# Side-chain replacements in a minibinder against a bacterial multi-ubiquitin domain-containing protein

The starting design is an 80-residue minibinder that rests its second and third helices against strands and loops of a bacterial multi-ubiquitin domain-containing protein. All structures and outcomes here are computed predictions, unconfirmed by measurement.

Target sequence: MAKDDNNGHRGGNPGQGGNPGQGGGGGSDHTVTIIVEGTAHEWTKKEITYDEVVTLEVSDYAQHPEITYSVTYKKGQGNKPEGDLAKGESVKVKDGMIFNVSETGQS

Starting design: SITVKQVMEFFEGIEDKVMSILAADPKLFTSKVFSDLEDAMQEYQYENRKYMSPSLLRLFKREKREMKRMMKRILRKVNQ

Predicted complex (target, then binder):
């Protein structure tokens, strides 16, 4: 057998890789991995808001209120696994859910 | 082991696709095309993450951001 290079995930443990997230999610029923602009994040809440998704990708988001982002998702829950996530909205998370984040404002 | 050359070749392919569409008919550069190309870049980054060094991943993310900016400018121009 060649190297046991498992394909289920990245080469690291997803629960400990990159940003470990918040250890005190309290009240969350599950922890999933979501992918934002190709980066895996652990998410413990049932939903994620537009602002939260953008903040995961753009760390200084709150400091630049003039910049508008387009957020889309794929592999989401339910009847509409793909769609746009508008500012002020949230969407239920699912393990492996994928978000694209792009600037649409002044830049 | 993914190399800088392979990453740059990937982005050259994205750029070639964009230029080919524009040469054929700029109106074909739709929001759907933009979304599909975003997905291709994100998918490549994610699927190959364990074969990229941290510095190569930073380069990939920078090139992706630059490509998305260029495509966004094109999309706005076409939609005028």
């Amino acid at each position: 057998m060649a190297k046991d290079d498992n394909n289920g995930h990245r080469g690291g443990n997803p629960g400990q890789g990159g940003n470990p997230g918040q250890g005190g999610g309290g009240g969350s029923d599950h922890t999933v991995t979501i992918i934002v602009e190709g980066t895996a994040h652990e998410w413990t809440k049932k939903e994620i808001t537009y602002d939260e998704v953008v903040t995961l990708e753009v760390s200084d988001y709150a400091q630049h209120p003039e910049i508008t982002y387009s957020v889309t998702y794929k592999k989401g829950q339910g009847n509409k696994p793909e769609g746009d996530l508008a500012k002020g909205e949230s969407v239920k998370v699912k393990d492996g859910m994928i978000f694209n984040v792009s600037e649409t404002g002044q830049s | 082991s993914i190399t800088v050359k392979q990453v740059m070749e990937f982005f050259e392919g994205i750029e070639d696709k964009v230029m080919s569409i524009l040469a054929a008919d700029p109106k074909l550069f739709t929001s759907k095309v933009f979304s599909d190309l975003e997905d291709a870049m994100q998918e490549y980054q994610y699927e190959n993450r364990k074969y990229m060094s941290p510095s190569l991943l930073r380069l990939f993310k920078r090139e992706k951001r630059e490509m998305k900016r260029m495509m966004k400018r094109i999309l706005r121009k076409v939609n005028q």

Target residues are always marked as such; all others are the binder's. On helix 2, Asp39 pairs with target Lys74, while Gln42, Gln45 and Tyr46 surround target Gly38. On helix 3, Lys64 and Lys68 pair with target Glu37. Each step modifies the baseline, the best design so far.

## p.Tyr46Phe + p.Lys64Tyr

After these replacements, how well does the design bind? Probably far less well. Tyr46 rests on target Ile35 and Gly38, and Lys64 holds target Glu37 by a salt bridge and a backbone hydrogen bond. The variant cannot be placed reliably; the lost charge, the lost hydroxyl or both could be responsible.

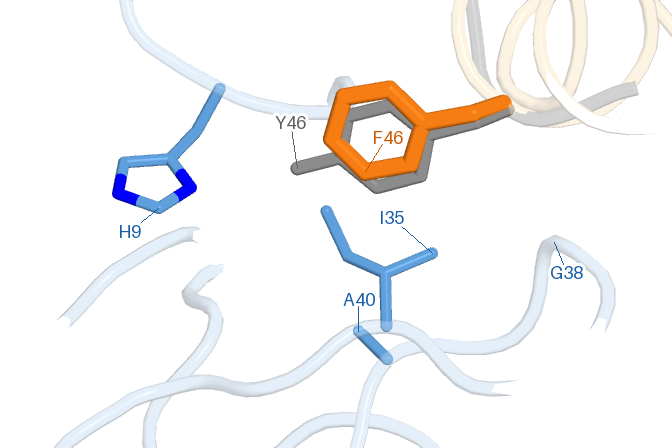
p.Tyr46Phe overlaid on the baseline pose near target Ile35 and Gly38, with the old side chain gray, the new orange and target residues blue. Only one of the repeated predictions is pictured each time, with dashes for its possible hydrogen bonds; the text counts only contacts that most of the models share.

## p.Phe34Ile + p.Lys64Gly

How should this variant rank against the baseline? Far below it in predicted binding, with no dependable placement. Phe34, on helix 2, has no lasting target contact. Glycine cannot pair with target Glu37 and may loosen helix 3, though neither replacement is isolated.

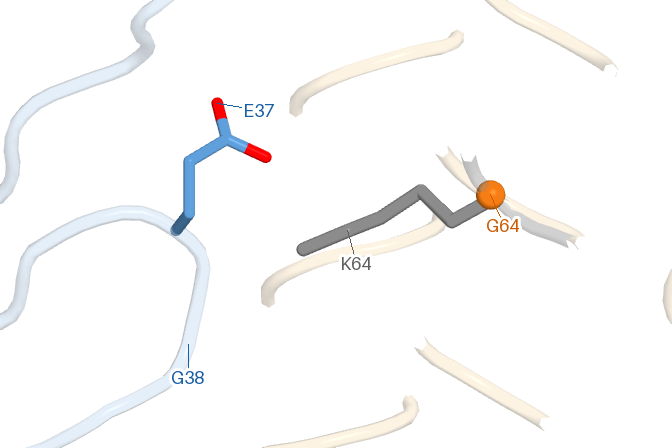
p.Lys64Gly overlaid on the baseline pose beside target Glu37 and Gly38.

## p.Tyr46Arg

Does this replacement weaken the interaction? Yes, the predicted interaction weakens greatly, and its geometry becomes uncertain. A flexible, charged side chain replaces the ring lying on target Ile35 and Gly38, and probably suits that nonpolar patch poorly.

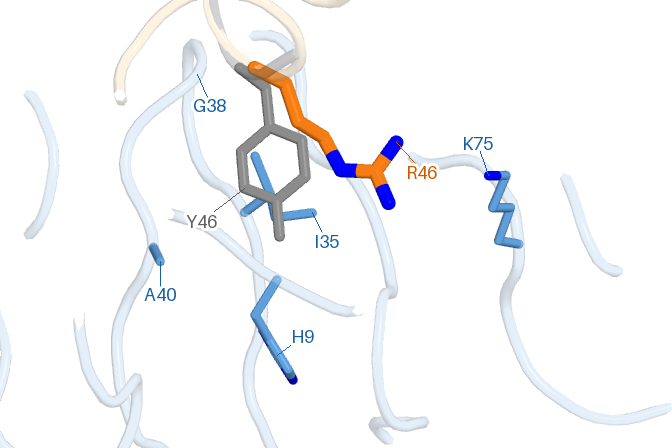
p.Tyr46Arg overlaid on the baseline pose near target Ile35 and Gly38.

## p.Gln42Met + p.Lys68Thr

Is this variant predicted to bind more strongly? No, it appears far weaker, without a settled position. Gln42 hydrogen-bonds to target Asn100 and the backbone of target Gly38 and Phe99, while Lys68 links target Glu37, Val101 and Ser102. Methionine lacks the amide and threonine is short and uncharged, so both networks probably suffer.

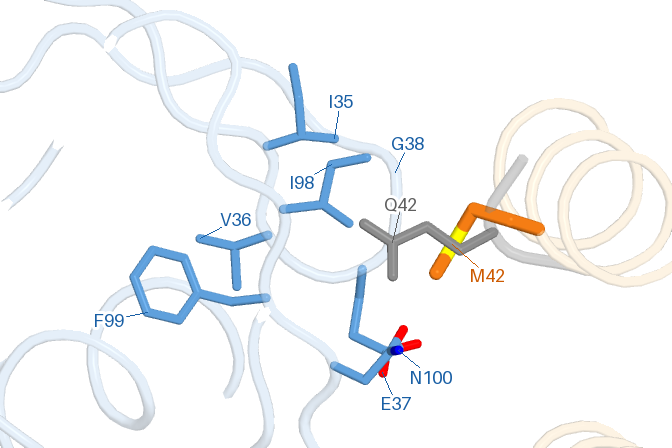
p.Gln42Met among target Glu37, Gly38, Phe99 and Asn100.

## p.Tyr46Leu + p.Arg49Glu

Is predicted binding up, down or flat? Flat, so the baseline stays. Leucine keeps tyrosine's contacts with target Ile35 and Gly38, suggesting that a ring is optional. Further along helix 2, position 49 trades contact with target Arg10 for a hydrogen bond to target Thr39, which Gln45 now also reaches.

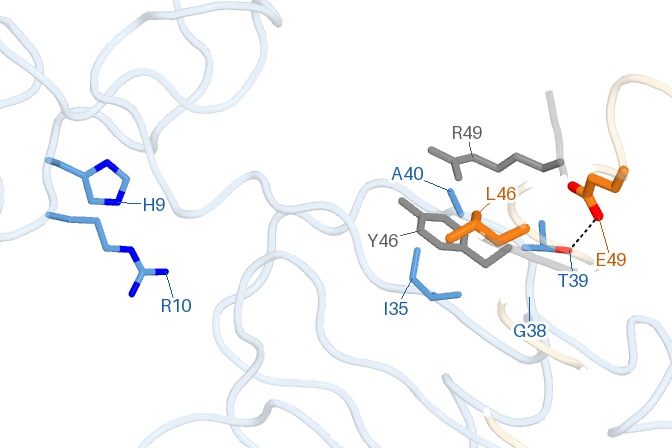
p.Tyr46Leu + p.Arg49Glu near target Arg10, Ile35, Gly38 and Thr39.

## p.Asp25Gly + p.Tyr46Leu

What affinity change is expected? None to speak of, and neither replacement is kept. Loop position 25 makes no consistent target contact in either form, and leucine again covers target Ile35 and Gly38.

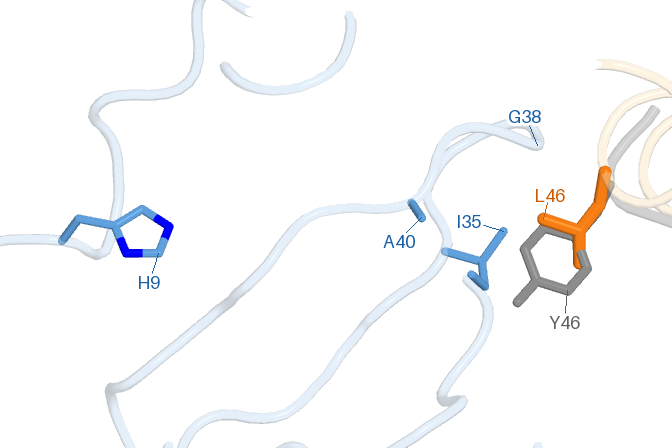
p.Tyr46Leu beside target Ile35, Gly38 and Ala40.

## p.Tyr46Met + p.Arg76Lys

How well does the design bind with this pair? Probably much less well, and where it sits is unclear. Arg76, on helix 3, only grazes target Gly105 and Ser107. Flexible methionine may cover target Ile35 less effectively than tyrosine or branched leucine, but the contacts do not settle the cause.

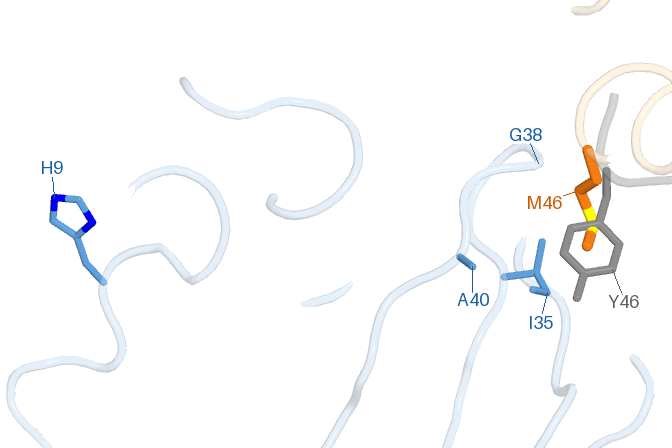
p.Tyr46Met near target Ile35 and Gly38.

## p.Asp39Lys + p.Lys50Asn

Where does this variant rank? Far below the baseline in modelled binding, with no trustworthy arrangement. Asp39 pairs with target Lys74 and hydrogen-bonds to target Asn100, so reversing its charge plausibly brings repulsion. Lys50, on helix 2, has no regular target partner, though its replacement may contribute.

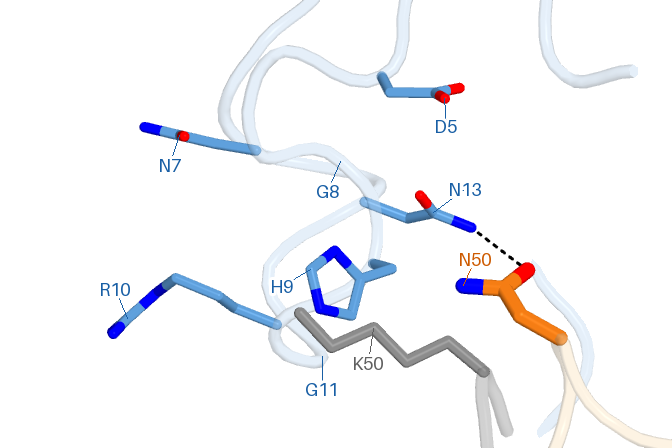
p.Lys50Asn near target His9 and Arg10.

## p.Tyr51Glu + p.Lys68Leu

Do these replacements weaken the interaction? Yes, severely in the prediction, which leaves the placement unresolved. Tyr51, on helix 2, does not steadily engage the target. The likelier cause is that leucine cannot reproduce Lys68's salt bridge to target Glu37 or its hydrogen bonds.

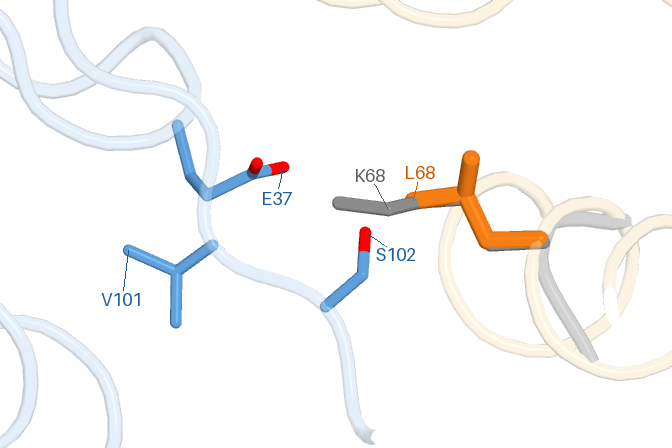
p.Lys68Leu overlaid on the baseline pose beside target Glu37, Val101 and Ser102.

## p.Gln45Asn

Is stronger binding predicted? No, it appears much weaker, and the docking is doubtful. Gln45 lies against target Gly38 and hydrogen-bonds to the backbone of target Glu37. Asparagine offers the same amide on a chain one carbon shorter, suggesting that reach matters here.

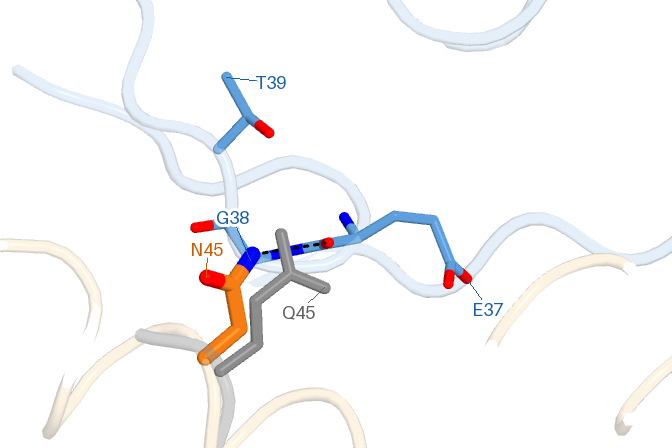
p.Gln45Asn beside target Glu37, Gly38 and Thr39.

## p.Phe34Ser + p.Arg49Met

Does modelled binding go up, go down or stay flat? Down, with an uncertain fit. Arg49 touches target Arg10, yet glutamate was tolerated there alongside Leu46. Losing Phe34's bulk might disturb the binder's own packing, but the contacts give no clear explanation.

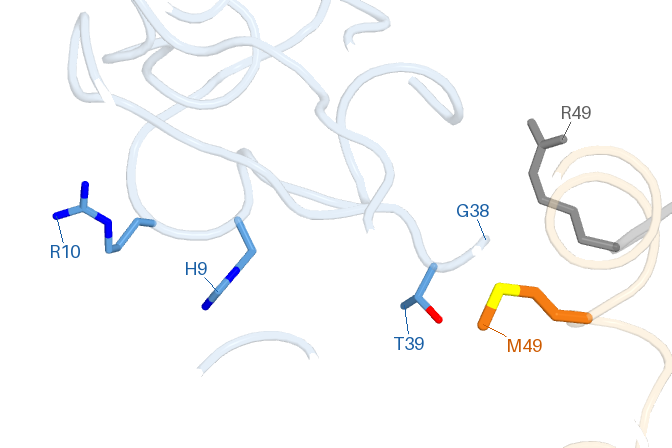
p.Arg49Met near target Arg10 and Thr39.

## p.Gln45Leu + p.Lys50Tyr

What is the expected affinity change? A large decrease, with no reliable placement. Leucine cannot make Gln45's hydrogen bond to the backbone of target Glu37. Together with the asparagine result, this suggests a need for both length and polarity, although Tyr50 may share responsibility.

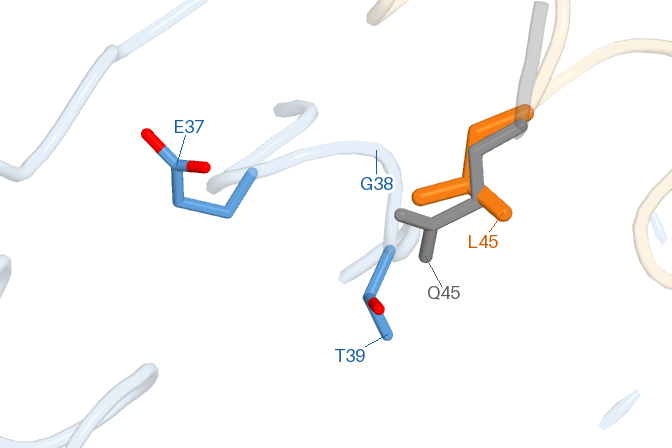
p.Gln45Leu beside target Glu37, Gly38 and Thr39.

## p.Tyr46Leu + p.Lys72Met

After this pair, how well does the design bind? Probably better, and it becomes the baseline. On helix 3, Lys72's hydrogen bond to the backbone of target Glu103 gives way to methionine lying against target Glu103 and Thr104. The binder shifts: Leu46 and Gln42 both reach target Ile98, and Gln45 bonds to the backbone of target Gly38. Earlier Leu46 variants were level, which points to Met72 or the combination.

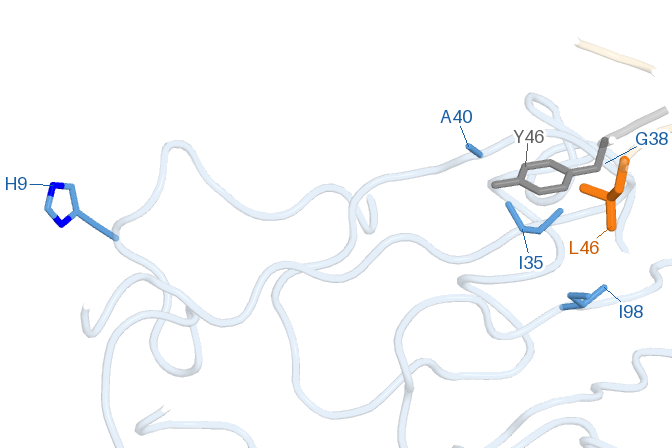
p.Tyr46Leu among target Ile35, Gly38 and Ile98.

## p.Phe34Ile + p.Lys64Tyr

How does this variant rank against the new baseline? Far below it in predicted binding, and its orientation is undetermined. In this baseline Phe34 touches target Ser102, while Lys64 still holds target Glu37. Every variant lacking Lys64 fares badly, suggesting that its charge matters, though it is never replaced alone.

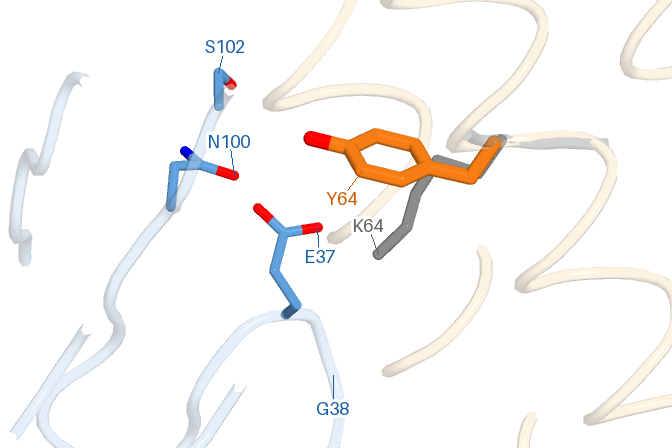
p.Lys64Tyr overlaid on the baseline pose near target Glu37 and Gly38.

## p.Gln42Asn

Does this replacement weaken the interaction? No, the predicted interaction tightens greatly, and Asn42 joins the baseline. Glutamine bonds to the backbone of target Glu37, Gly38 and Phe99; asparagine instead bonds to the side chain of target Glu37, keeping the link to target Asn100.

Elsewhere, Ser35 gains a hydrogen bond to target Lys74, and Gln45 replaces Lys61 as the partner of target Thr39. The shorter amide may seat helix 2 better, even though Met72 leaves target Thr104 and Glu38 approaches the like-charged target Glu37.

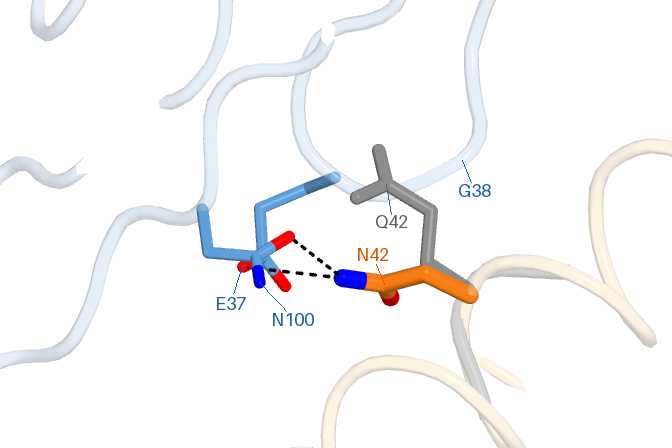
p.Gln42Asn near target Glu37, Gly38 and Asn100, with the old binder overlaid on the new pose.

## p.Leu46Ala + p.Lys50Glu

Is this variant predicted to bind more strongly? No, it appears weaker, so the baseline stands. Alanine touches target Gly38 but loses leucine's contact with target Ile35, while position 50 remains unengaged. Reduced nonpolar coverage is the likely cost, despite Met72 regaining target Thr104.

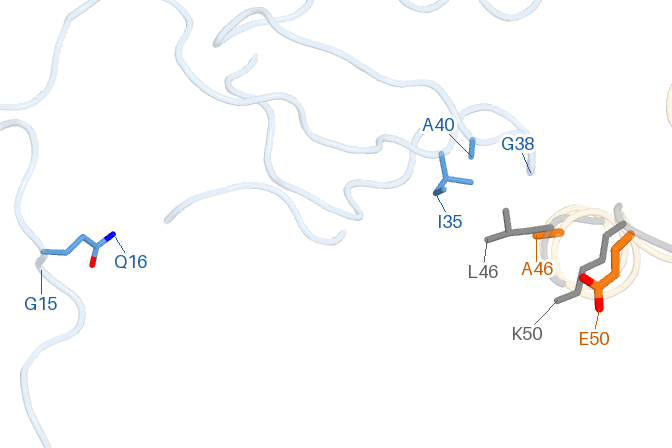
p.Leu46Ala + p.Lys50Glu with target Gln16, Ile35 and Gly38.

## p.Asp39Thr + p.Leu46Tyr

Up, down or flat: where does predicted binding go? Up, and both replacements are kept. Thr39 gives up aspartate's salt bridge but rests against target Lys74 and Ile98, retaining the hydrogen bond to target Asn100. The restored Tyr46 extends leucine's coverage to target Ala40.

Lys32 now pairs with target Glu82 while nearing the like-charged target Lys74, and Ser35 switches to target Thr72. Gln45 loses target Thr39, and Arg69 loses a salt bridge to target Glu103. Broader nonpolar contact may explain the gain, but neither replacement can take sole credit.

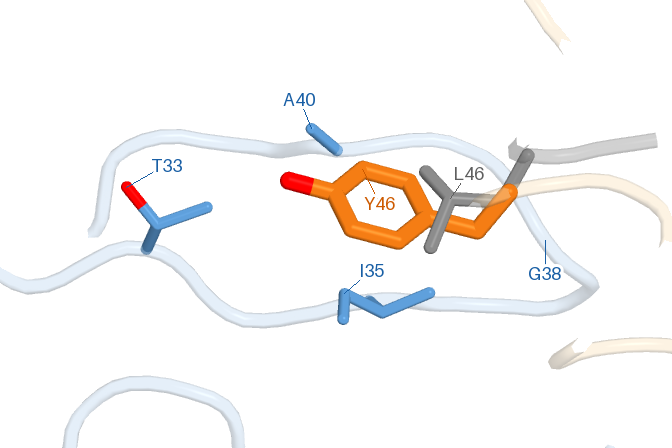
p.Leu46Tyr beside target Ile35, Gly38 and Ala40.

## What this target wants from a binder

The best design carries p.Asp39Thr + p.Gln42Asn + p.Lys72Met. It is predicted to bind far better than the start, with a confidently modelled interface.

Final sequence: SITVKQVMEFFEGIEDKVMSILAADPKLFTSKVFSDLETAMNEYQYENRKYMSPSLLRLFKREKREMKRMMMRILRKVNQ

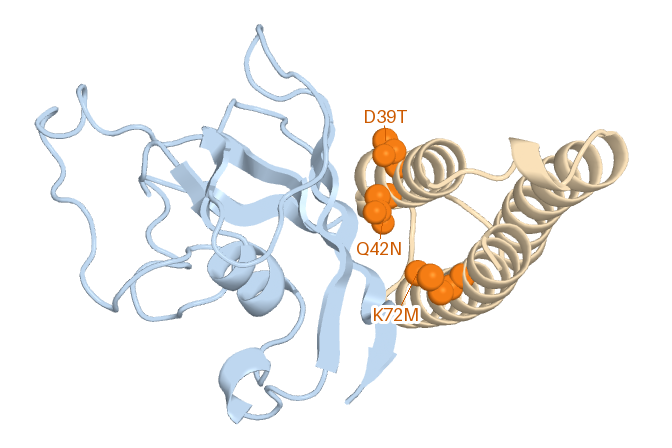
The whole final complex, with the target pale blue, the binder pale orange and side chains differing from the start as orange spheres.

The predictions favor amides of particular lengths around target Glu37 and Gly38: asparagine at 42 and glutamine at 45, each supported by a lone replacement. They favor tyrosine or leucine at 46 to cover target Ile35. With less certainty, since the evidence comes from paired replacements, they favor lysines at 64 and 68 for target Glu37, threonine at 39 and methionine at 72.

They disfavor arginine at 46 and shortening Gln45. Paired replacements also argue against alanine or methionine at 46, nonpolar side chains at 42 or 45, a positive charge at 39, and removing either lysine that holds target Glu37.